Biochemist: Which surface does this minibinder cover on the C-deglycosylation enzyme beta subunit from Bacillota?

The target is: MGFVMRVKLTETLRDGTLKNYYENKRKAGYQFDLRLAYYRGHYLSVIDELAVEVDHEKIEEESIRFCINGKEFMPNQLKEAYYEFWSIKDPATIKIRKEGGLKAGEHRVKLTLMLRNPYLPQPGAEDRYTPVDSCDEKIMILEDTIA

The starting binder is: GEEEEELLEELEDNEPEIDKEIPEVLKFLFYLVKNNNLSSSKKKGYRVVFHFPLKFGFTLTVENR

Computed backbone of the complex, before any changes:
């Protein structure tokens, strides 16, 4: 028997933030913002799972960048980012490398984001931490005119 | 907007108190589940959903996973 926490105070996937980004004047991919939907900040190393699906297609891990504090991390680098803090007041940006970006219009974005609470053992099972379920899924609109 | 930012600031201001309270809430829920037969099947456990309305602390709901 175990508990998973979820906090409903803010939406993880941020409306109005889906857009293409450019490198060398070319569309290099697309991005959207995340807030940490929790009552406190955490270091990035507590992120146990980070995955993205767009329009029902899984995004390859090597295409994903988690961006915070002016730095970029691949999902498999997060466990080593134990000095990088993610505040509940500071959105992070997910960048996804894709030549040409996404088409304007509606896109289904599904985020898998699972964190652990290193200070919060499971009642009755002190060798396990209580996870925080920060997964989200919504239709997000990309408007090319912003880019 | 502004209401969200105020809530986030309030949560950060009260982080030490909430850090102490959450483990006690989970221990209490564990006691209720264990002693009142709320867990009756092969389920993986429970999702505890916390709701932070402005100015009144938090409430919670408990879901089967």
């Amino acid at each position: 028997m175990g508990f998973v926490m979820r906090v409903k105070l803010t939406e993880t996937l941020r409306d109005g933030t889906l857009k293409n980004y450019y490198e060398n004047k070319r569309k290099a991919g697309y991005q959207f913002d995340l807030r940490l939907a929790y009552y406190r900040g955490h270091y990035l190393s507590v992120i146990d799972e980070l995955a993205v699906e767009v329009d029902h297609e899984k995004i390859e891990e090597e295409s994903i960048r988690f961006c915070i504090n002016g730095k970029e991390f691949m999902p498999n680098q997060l466990k080593e980012a134990y000095y990088e803090f993610w505040s509940i007041k500071d959105p992070a940006t997910i960048k996804i490398r894709k030549e040409g970006g996404l088409k304007a219009g509606e896109h289904r974005v599904k985020l898998t984001l699972m964190l652990r609470n290193p200070y919060l053992p499971q009642p009755g099972a002190e060798d396990r931490y209580t996870p925080v379920d920060s997964c989200d899924e919504k239709i997000m609109i990309l408007e090319d005119t912003i880019a | 907007g502004e209401e969200e930012e105020e809530l986030l600031e309030e949560l950060e201001d009260n982080e030490p108190e909430i850090d102490k309270e959450i483990p006690e809430v989970l221990k209490f829920l564990f006691y209720l589940v264990k002693n009142n037969n709320l867990s009756s099947s092969k389920k993986k456990g429970y999702r505890v959903v916390f709701h932070f309305p402005l100015k009144f602390g938090f409430t919670l709901t408990v879901e089967n996973r």

Structural biologist: It covers the target's N-terminal strand and nearby loops. The binder's first helix runs from target R14 and R35, past I88, K89, Y39 and R40, to L120 and P123, while its first strand pairs with the target's backbone. All structures and binding effects here are computed predictions, not measurements.

Biochemist: Take E12L/Y46I. Binder E12 hydrogen-bonds to target S87 and forms a salt bridge with K89; binder Y46 lies along target M1 to V4. Does this candidate improve complementarity?

Structural biologist: No, predicted binding is about unchanged, so the start remains the current lead. Leucine rests on target I88 and K89 without the polar bonds, and isoleucine makes no lasting contact. The binder shifts, and its F58 reaches target V7 and L9, perhaps compensating.

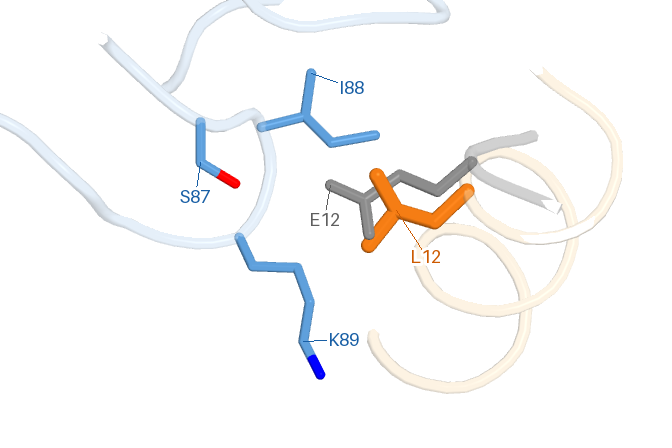
E12L beside target S87, I88 and K89, with the old side chain gray, the new one orange and target residues blue. Each close-up shows one of several predicted models, with close polar atoms joined by dashes; a bond that most other predictions lack is treated as absent in the text.

Biochemist: Categorise L8N/E12F/E15D. Binder L8 and E12 touch target I88 and K89, and binder E15 pairs with target R40.

Structural biologist: Strongly affinity-reducing, by prediction. The binder cannot be placed reliably, so its new contacts are unknown. Losing a hydrophobic side chain and a charge pair together may undermine the helix's seating.

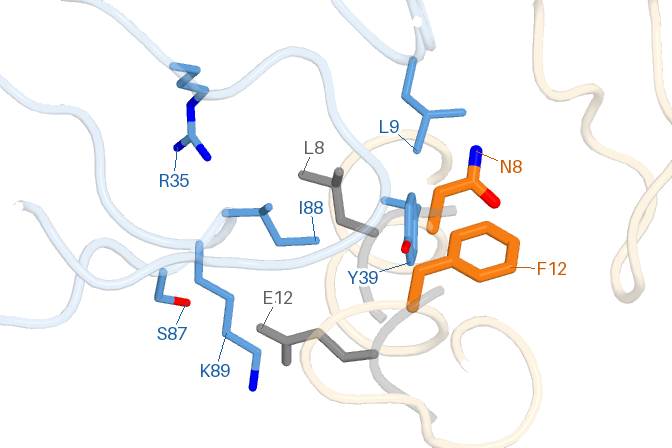
E12F and L8N among target L9, R35, Y39, S87, I88 and K89.

Biochemist: Would you expect L8I/R65Q to loosen the hold? It changes that same leucine, plus binder R65, which leans on target V4.

Structural biologist: Yes, the modelled hold loosens greatly, again with no dependable placement. Isoleucine branches close to the backbone and may suit this helical site poorly, but either mutation could be responsible.

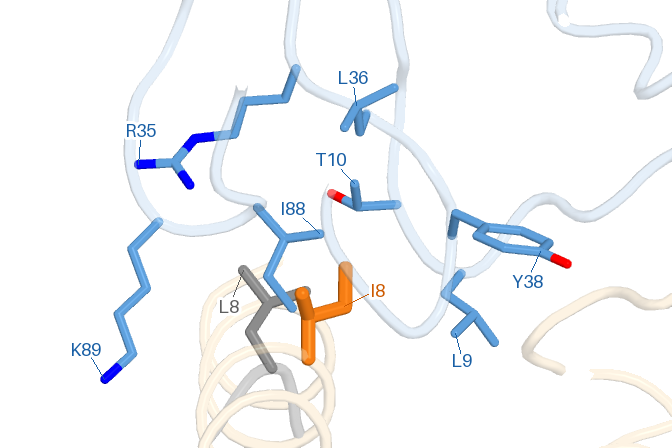
L8I near target L9, T10, R35, I88 and K89.

Biochemist: Verdict on I18L/F30M? Binder I18 touches target Y39, and binder F30 spans target M1, F3, P123 and G124.

Structural biologist: Roughly neutral in the prediction, and not adopted. Leucine still meets target Y39, while methionine keeps only F3 and P123. The ring's broader coverage seems dispensable.

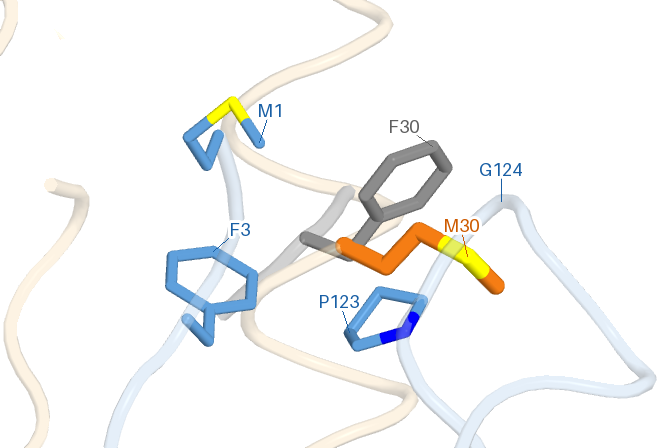
F30M with target M1, F3, P123 and G124.

Biochemist: Does E15Q/F30K/N64Y improve the fit? It replaces that ring, the glutamate paired with target R40, and binder N64, which has no steady partner.

Structural biologist: Yes, predicted binding improves, and this becomes the current lead. Binder Q15 lies against target Y39 and R40, binder K30 against target P123, and binder Y64 across target M1, G2 and F3. The binder shifts, bringing its second strand onto the target. Tyrosine's broad face may anchor that arrangement, though no candidate tests it alone.

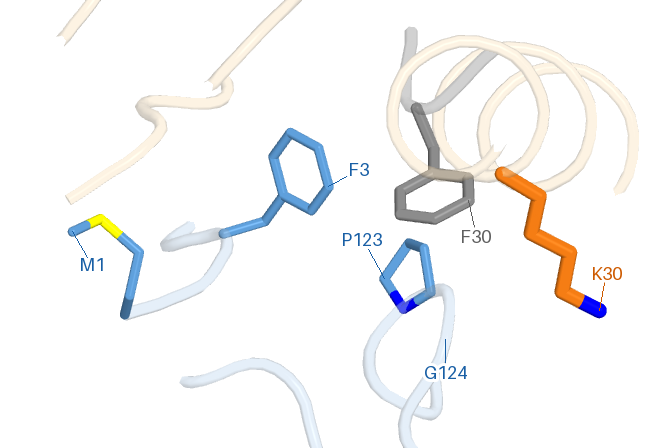
F30K with target M1, F3, P123 and G124.

Biochemist: Categorise L8I/L60F. Binder L8 now touches target R35 and I88, and binder L60, in the second strand, touches target M5.

Structural biologist: Affinity-reducing, as computed. Isoleucine adds target K89 and phenylalanine adds V7, while binder T61 stops packing against target R6. Touching more residues need not mean fitting better, and the contacts give no clear cause.

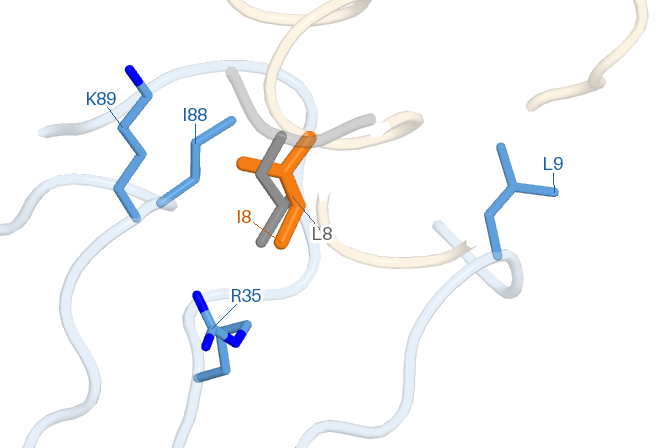
L8I beside target L9, R35, I88 and K89.

Biochemist: Would K44S/F58L/E63V loosen the hold? Binder K44 has no regular contact, F58 sits against target L9, Y38 and Y39, and binder E63 pairs backbones with target V4.

Structural biologist: Yes, it is expected to loosen. Serine stays free and valine keeps the backbone bond. Leucine meets target V7 and L9 but leaves both tyrosines. The cost could lie in that lost packing or in replacing the glutamate.

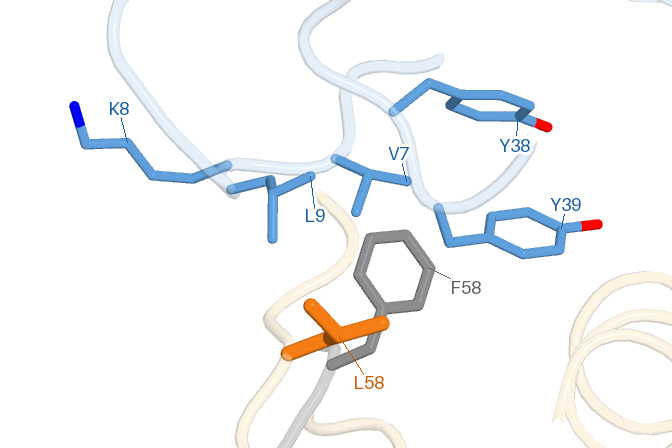
F58L among target V7, K8, L9, Y38 and Y39.

Biochemist: Verdict on L60Q/Y64H? The leucine touches target M5, and the tyrosine covers target M1 to F3.

Structural biologist: Detrimental to predicted binding. Glutamine reaches target M5 and V7, and histidine keeps tyrosine's neighbours. These more polar side chains probably gain less from covering a greasy surface.

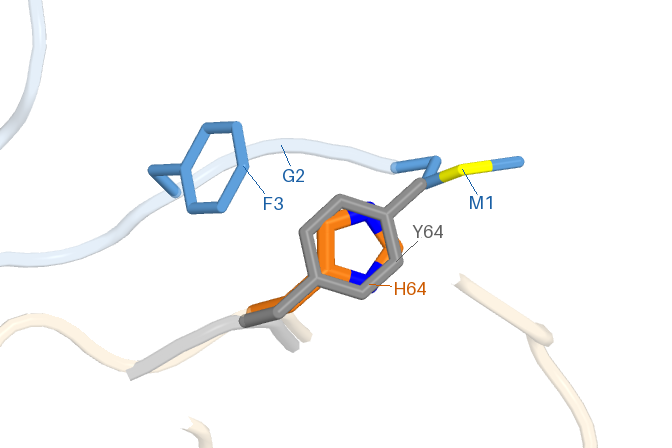
Y64H against target M1, G2 and F3.

Biochemist: Does L26F/V62A improve complementarity? On the binder's helix, L26 touches target L120 and P123; on its second strand, V62 touches target F3.

Structural biologist: Yes, modelled binding improves, and both mutations join the current lead. Phenylalanine keeps the leucine's partners and extends to target M5 and T130, while alanine meets F3 and M5. The ring plausibly fills space between the target's strand and loop, with alanine perhaps making room.

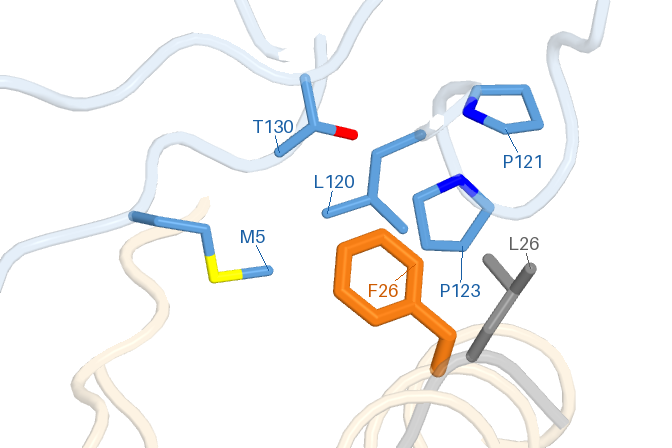
L26F among target M5, L120, P121, P123 and T130.

Biochemist: Categorise L11V/F58L. Binder L11, on the helix, touches target L9, and binder F58 now touches target V7, L9 and Y39.

Structural biologist: Affinity-enhancing in the prediction, making this the current lead. Valine nestles among target L9, Y39 and I88, leucine retains V7 and L9, and binder Q15 gains a hydrogen bond to target Y39's backbone. Smaller side chains may let the helix settle closer. F58L also appears in an earlier losing candidate, so its context seems to matter.

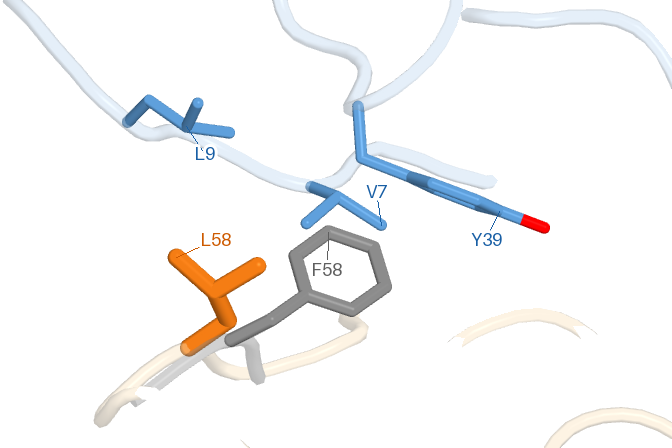
F58L beside target V7, L9 and Y39.

Biochemist: Would you expect P16D/E63V to loosen the hold? Binder P16 has no stable contact, and E63 bonds to target V4's backbone while sitting near the target's like-charged D133.

Structural biologist: Yes, the computed hold loosens. Yet aspartate gains a salt bridge to target R40, and valine keeps the backbone bond without the repulsion. Binder R65 loses its salt bridge to target D133, which may outweigh those gains.

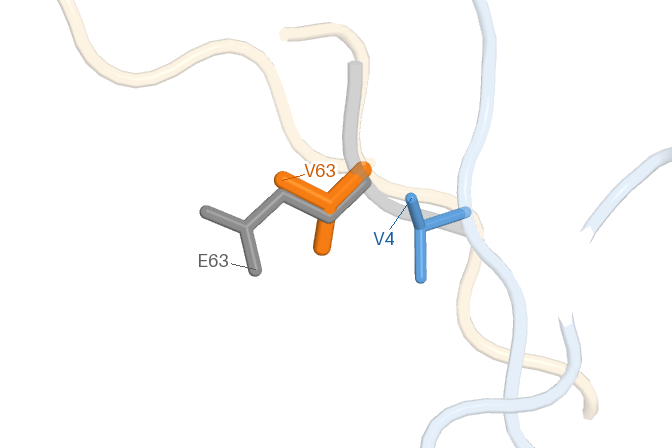
E63V opposite target V4.

Biochemist: Verdict on E12L/E63V? Binder E12 still bonds to target S87 and K89, and binder E63 to target V4.

Structural biologist: Detrimental, as modelled. Leucine trades the polar bonds for packing against target I88 and K89, and valine preserves the strand pairing. E63V recurs in losing candidates, which casts suspicion on it, although its own contacts don't explain why.

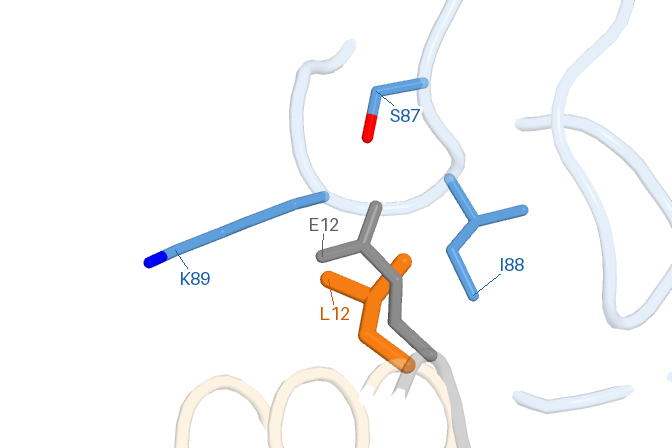
E12L beside target S87, I88 and K89.

Biochemist: Does E4Q/V11L/T61R improve the fit? Binder E4 touches target T10 and pairs with R14, binder V11 sits among target L9, Y39 and I88, and binder T61 bonds to target R6's backbone.

Structural biologist: No, predicted binding worsens. Glutamine hydrogen-bonds to target T10 but gives up the salt bridge. Leucine and arginine keep their predecessors' contacts, while binder Q15 loses its bond to target Y39. The missing charge, or extra bulk beneath the helix, could be the cause.

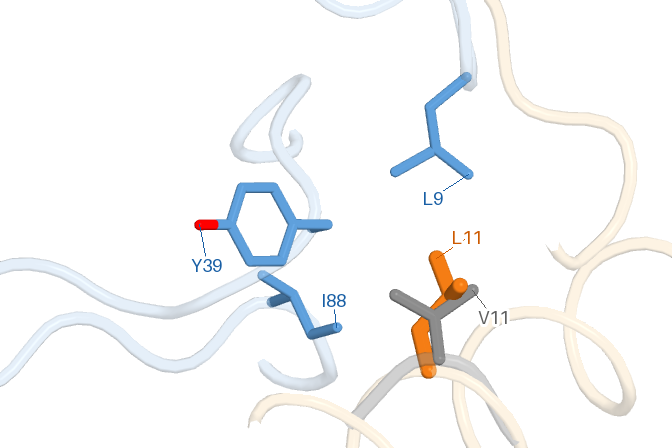
V11L among target L9, Y39 and I88.

Biochemist: Categorise E3S/E12L. Binder E3 makes no persistent contact, and E12 has its bonds to target S87 and K89.

Structural biologist: About affinity-neutral by prediction, so the current lead stands. Serine remains unengaged, and leucine again lies against target I88 and K89. Binder E9 also loses its salt bridge to target K89, so nonpolar packing may be able to stand in for charge pairing here.

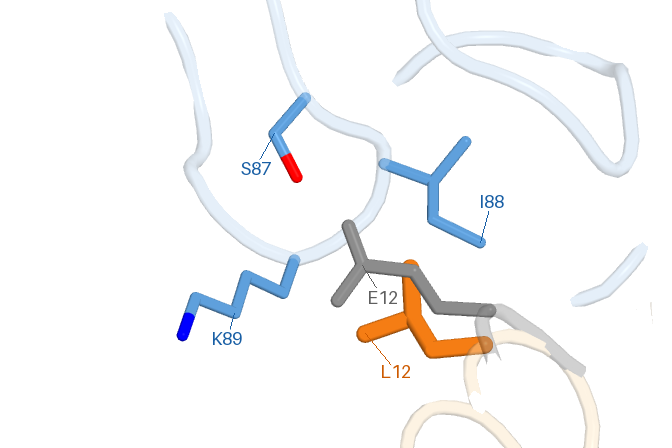
E12L with target S87, I88 and K89.

Biochemist: Would L8Y/Y64K/R65W loosen the hold? Binder L8 contacts target L9, T10, I88 and K89; binder Y64 covers target M1 to F3; binder R65 meets target G2, V4 and D133.

Structural biologist: Yes, the predicted hold loosens sharply. The new tyrosine hydrogen-bonds to target T10 and reaches R35 but leaves K89. Lysine loses target G2, and tryptophan cannot form the D133 salt bridge. A weaker anchor at the strand's end, or crowding under the helix, may explain it.

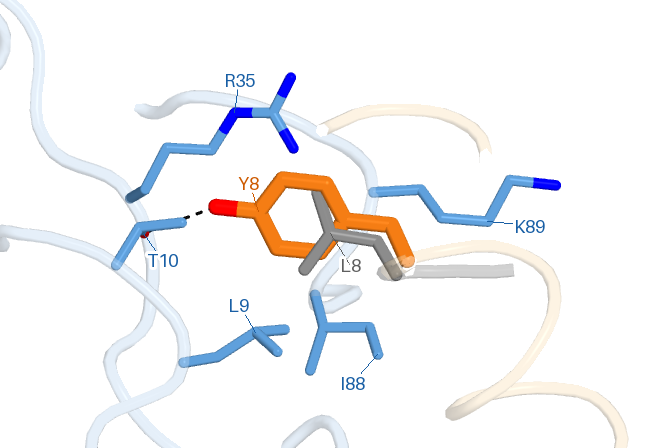
L8Y among target L9, T10, R35, I88 and K89.

Biochemist: Verdict on L54V/E63D? Binder L54, in the first strand, touches target V7, and binder E63 pairs with target V4 near D133.

Structural biologist: Severely detrimental to computed binding. Aspartate keeps the backbone bond and gains a salt bridge to target R6, but valine no longer reaches V7. Lost hydrophobic cover and aspartate's low preference for strands are both plausible causes.

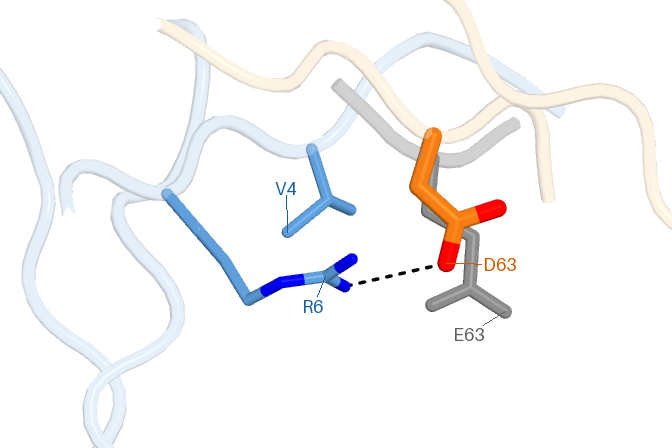
E63D beside target V4 and R6.

Biochemist: Which design comes out best overall?

Structural biologist: The one carrying L11V/E15Q/L26F/F30K/F58L/V62A/N64Y. It is predicted to bind far better than the start, with a confidently modelled interface.

Its sequence is: GEEEEELLEEVEDNQPEIDKEIPEVFKFLKYLVKNNNLSSSKKKGYRVVFHFPLKFGLTLTAEYR

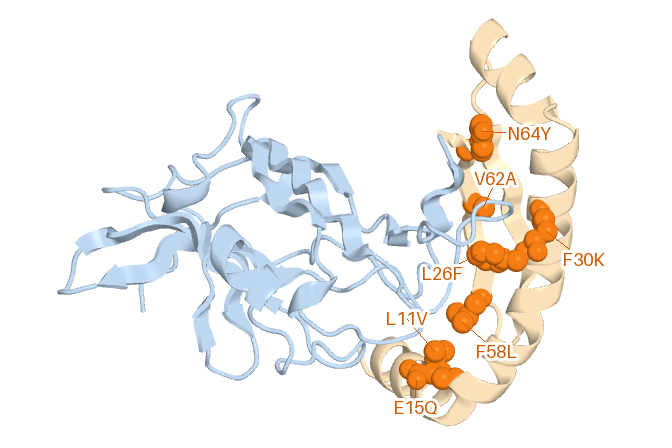
The final complex, with the target pale blue, the binder pale orange and side chains that differ from the start as orange spheres.

Biochemist: So what does this target want from a binder?

Structural biologist: The predictions favor a paired strand beside a closely fitted helix, though mutations come in groups, so individual preferences are inferences. Binder positions 61, 63 and 65 bond to the backbone of target R6, V4 and G2. Around them, leucines at 54, 58 and 60 cover target M5, V7 and L9, while a small residue at binder 62 and tyrosine at 64 meet target F3.

On the helix, they favor leucine at 8 and compact valine at 11 against target L9 and I88, aliphatic residues at 18 and 22 against target Y39, and an aromatic ring at 26 beside target L120. Polar contacts complete the interface: binder E4 with target R14, binder Q15 and D19 with target Y39 and R40, and binder R65 with target D133. Binder positions 12 and 30 appear more forgiving.

They argue against replacing binder L8, E63 or R65, shortening L54, or making positions 60 and 64 more polar. An added salt bridge is no guarantee of better predicted binding, especially when existing contacts are lost along with it.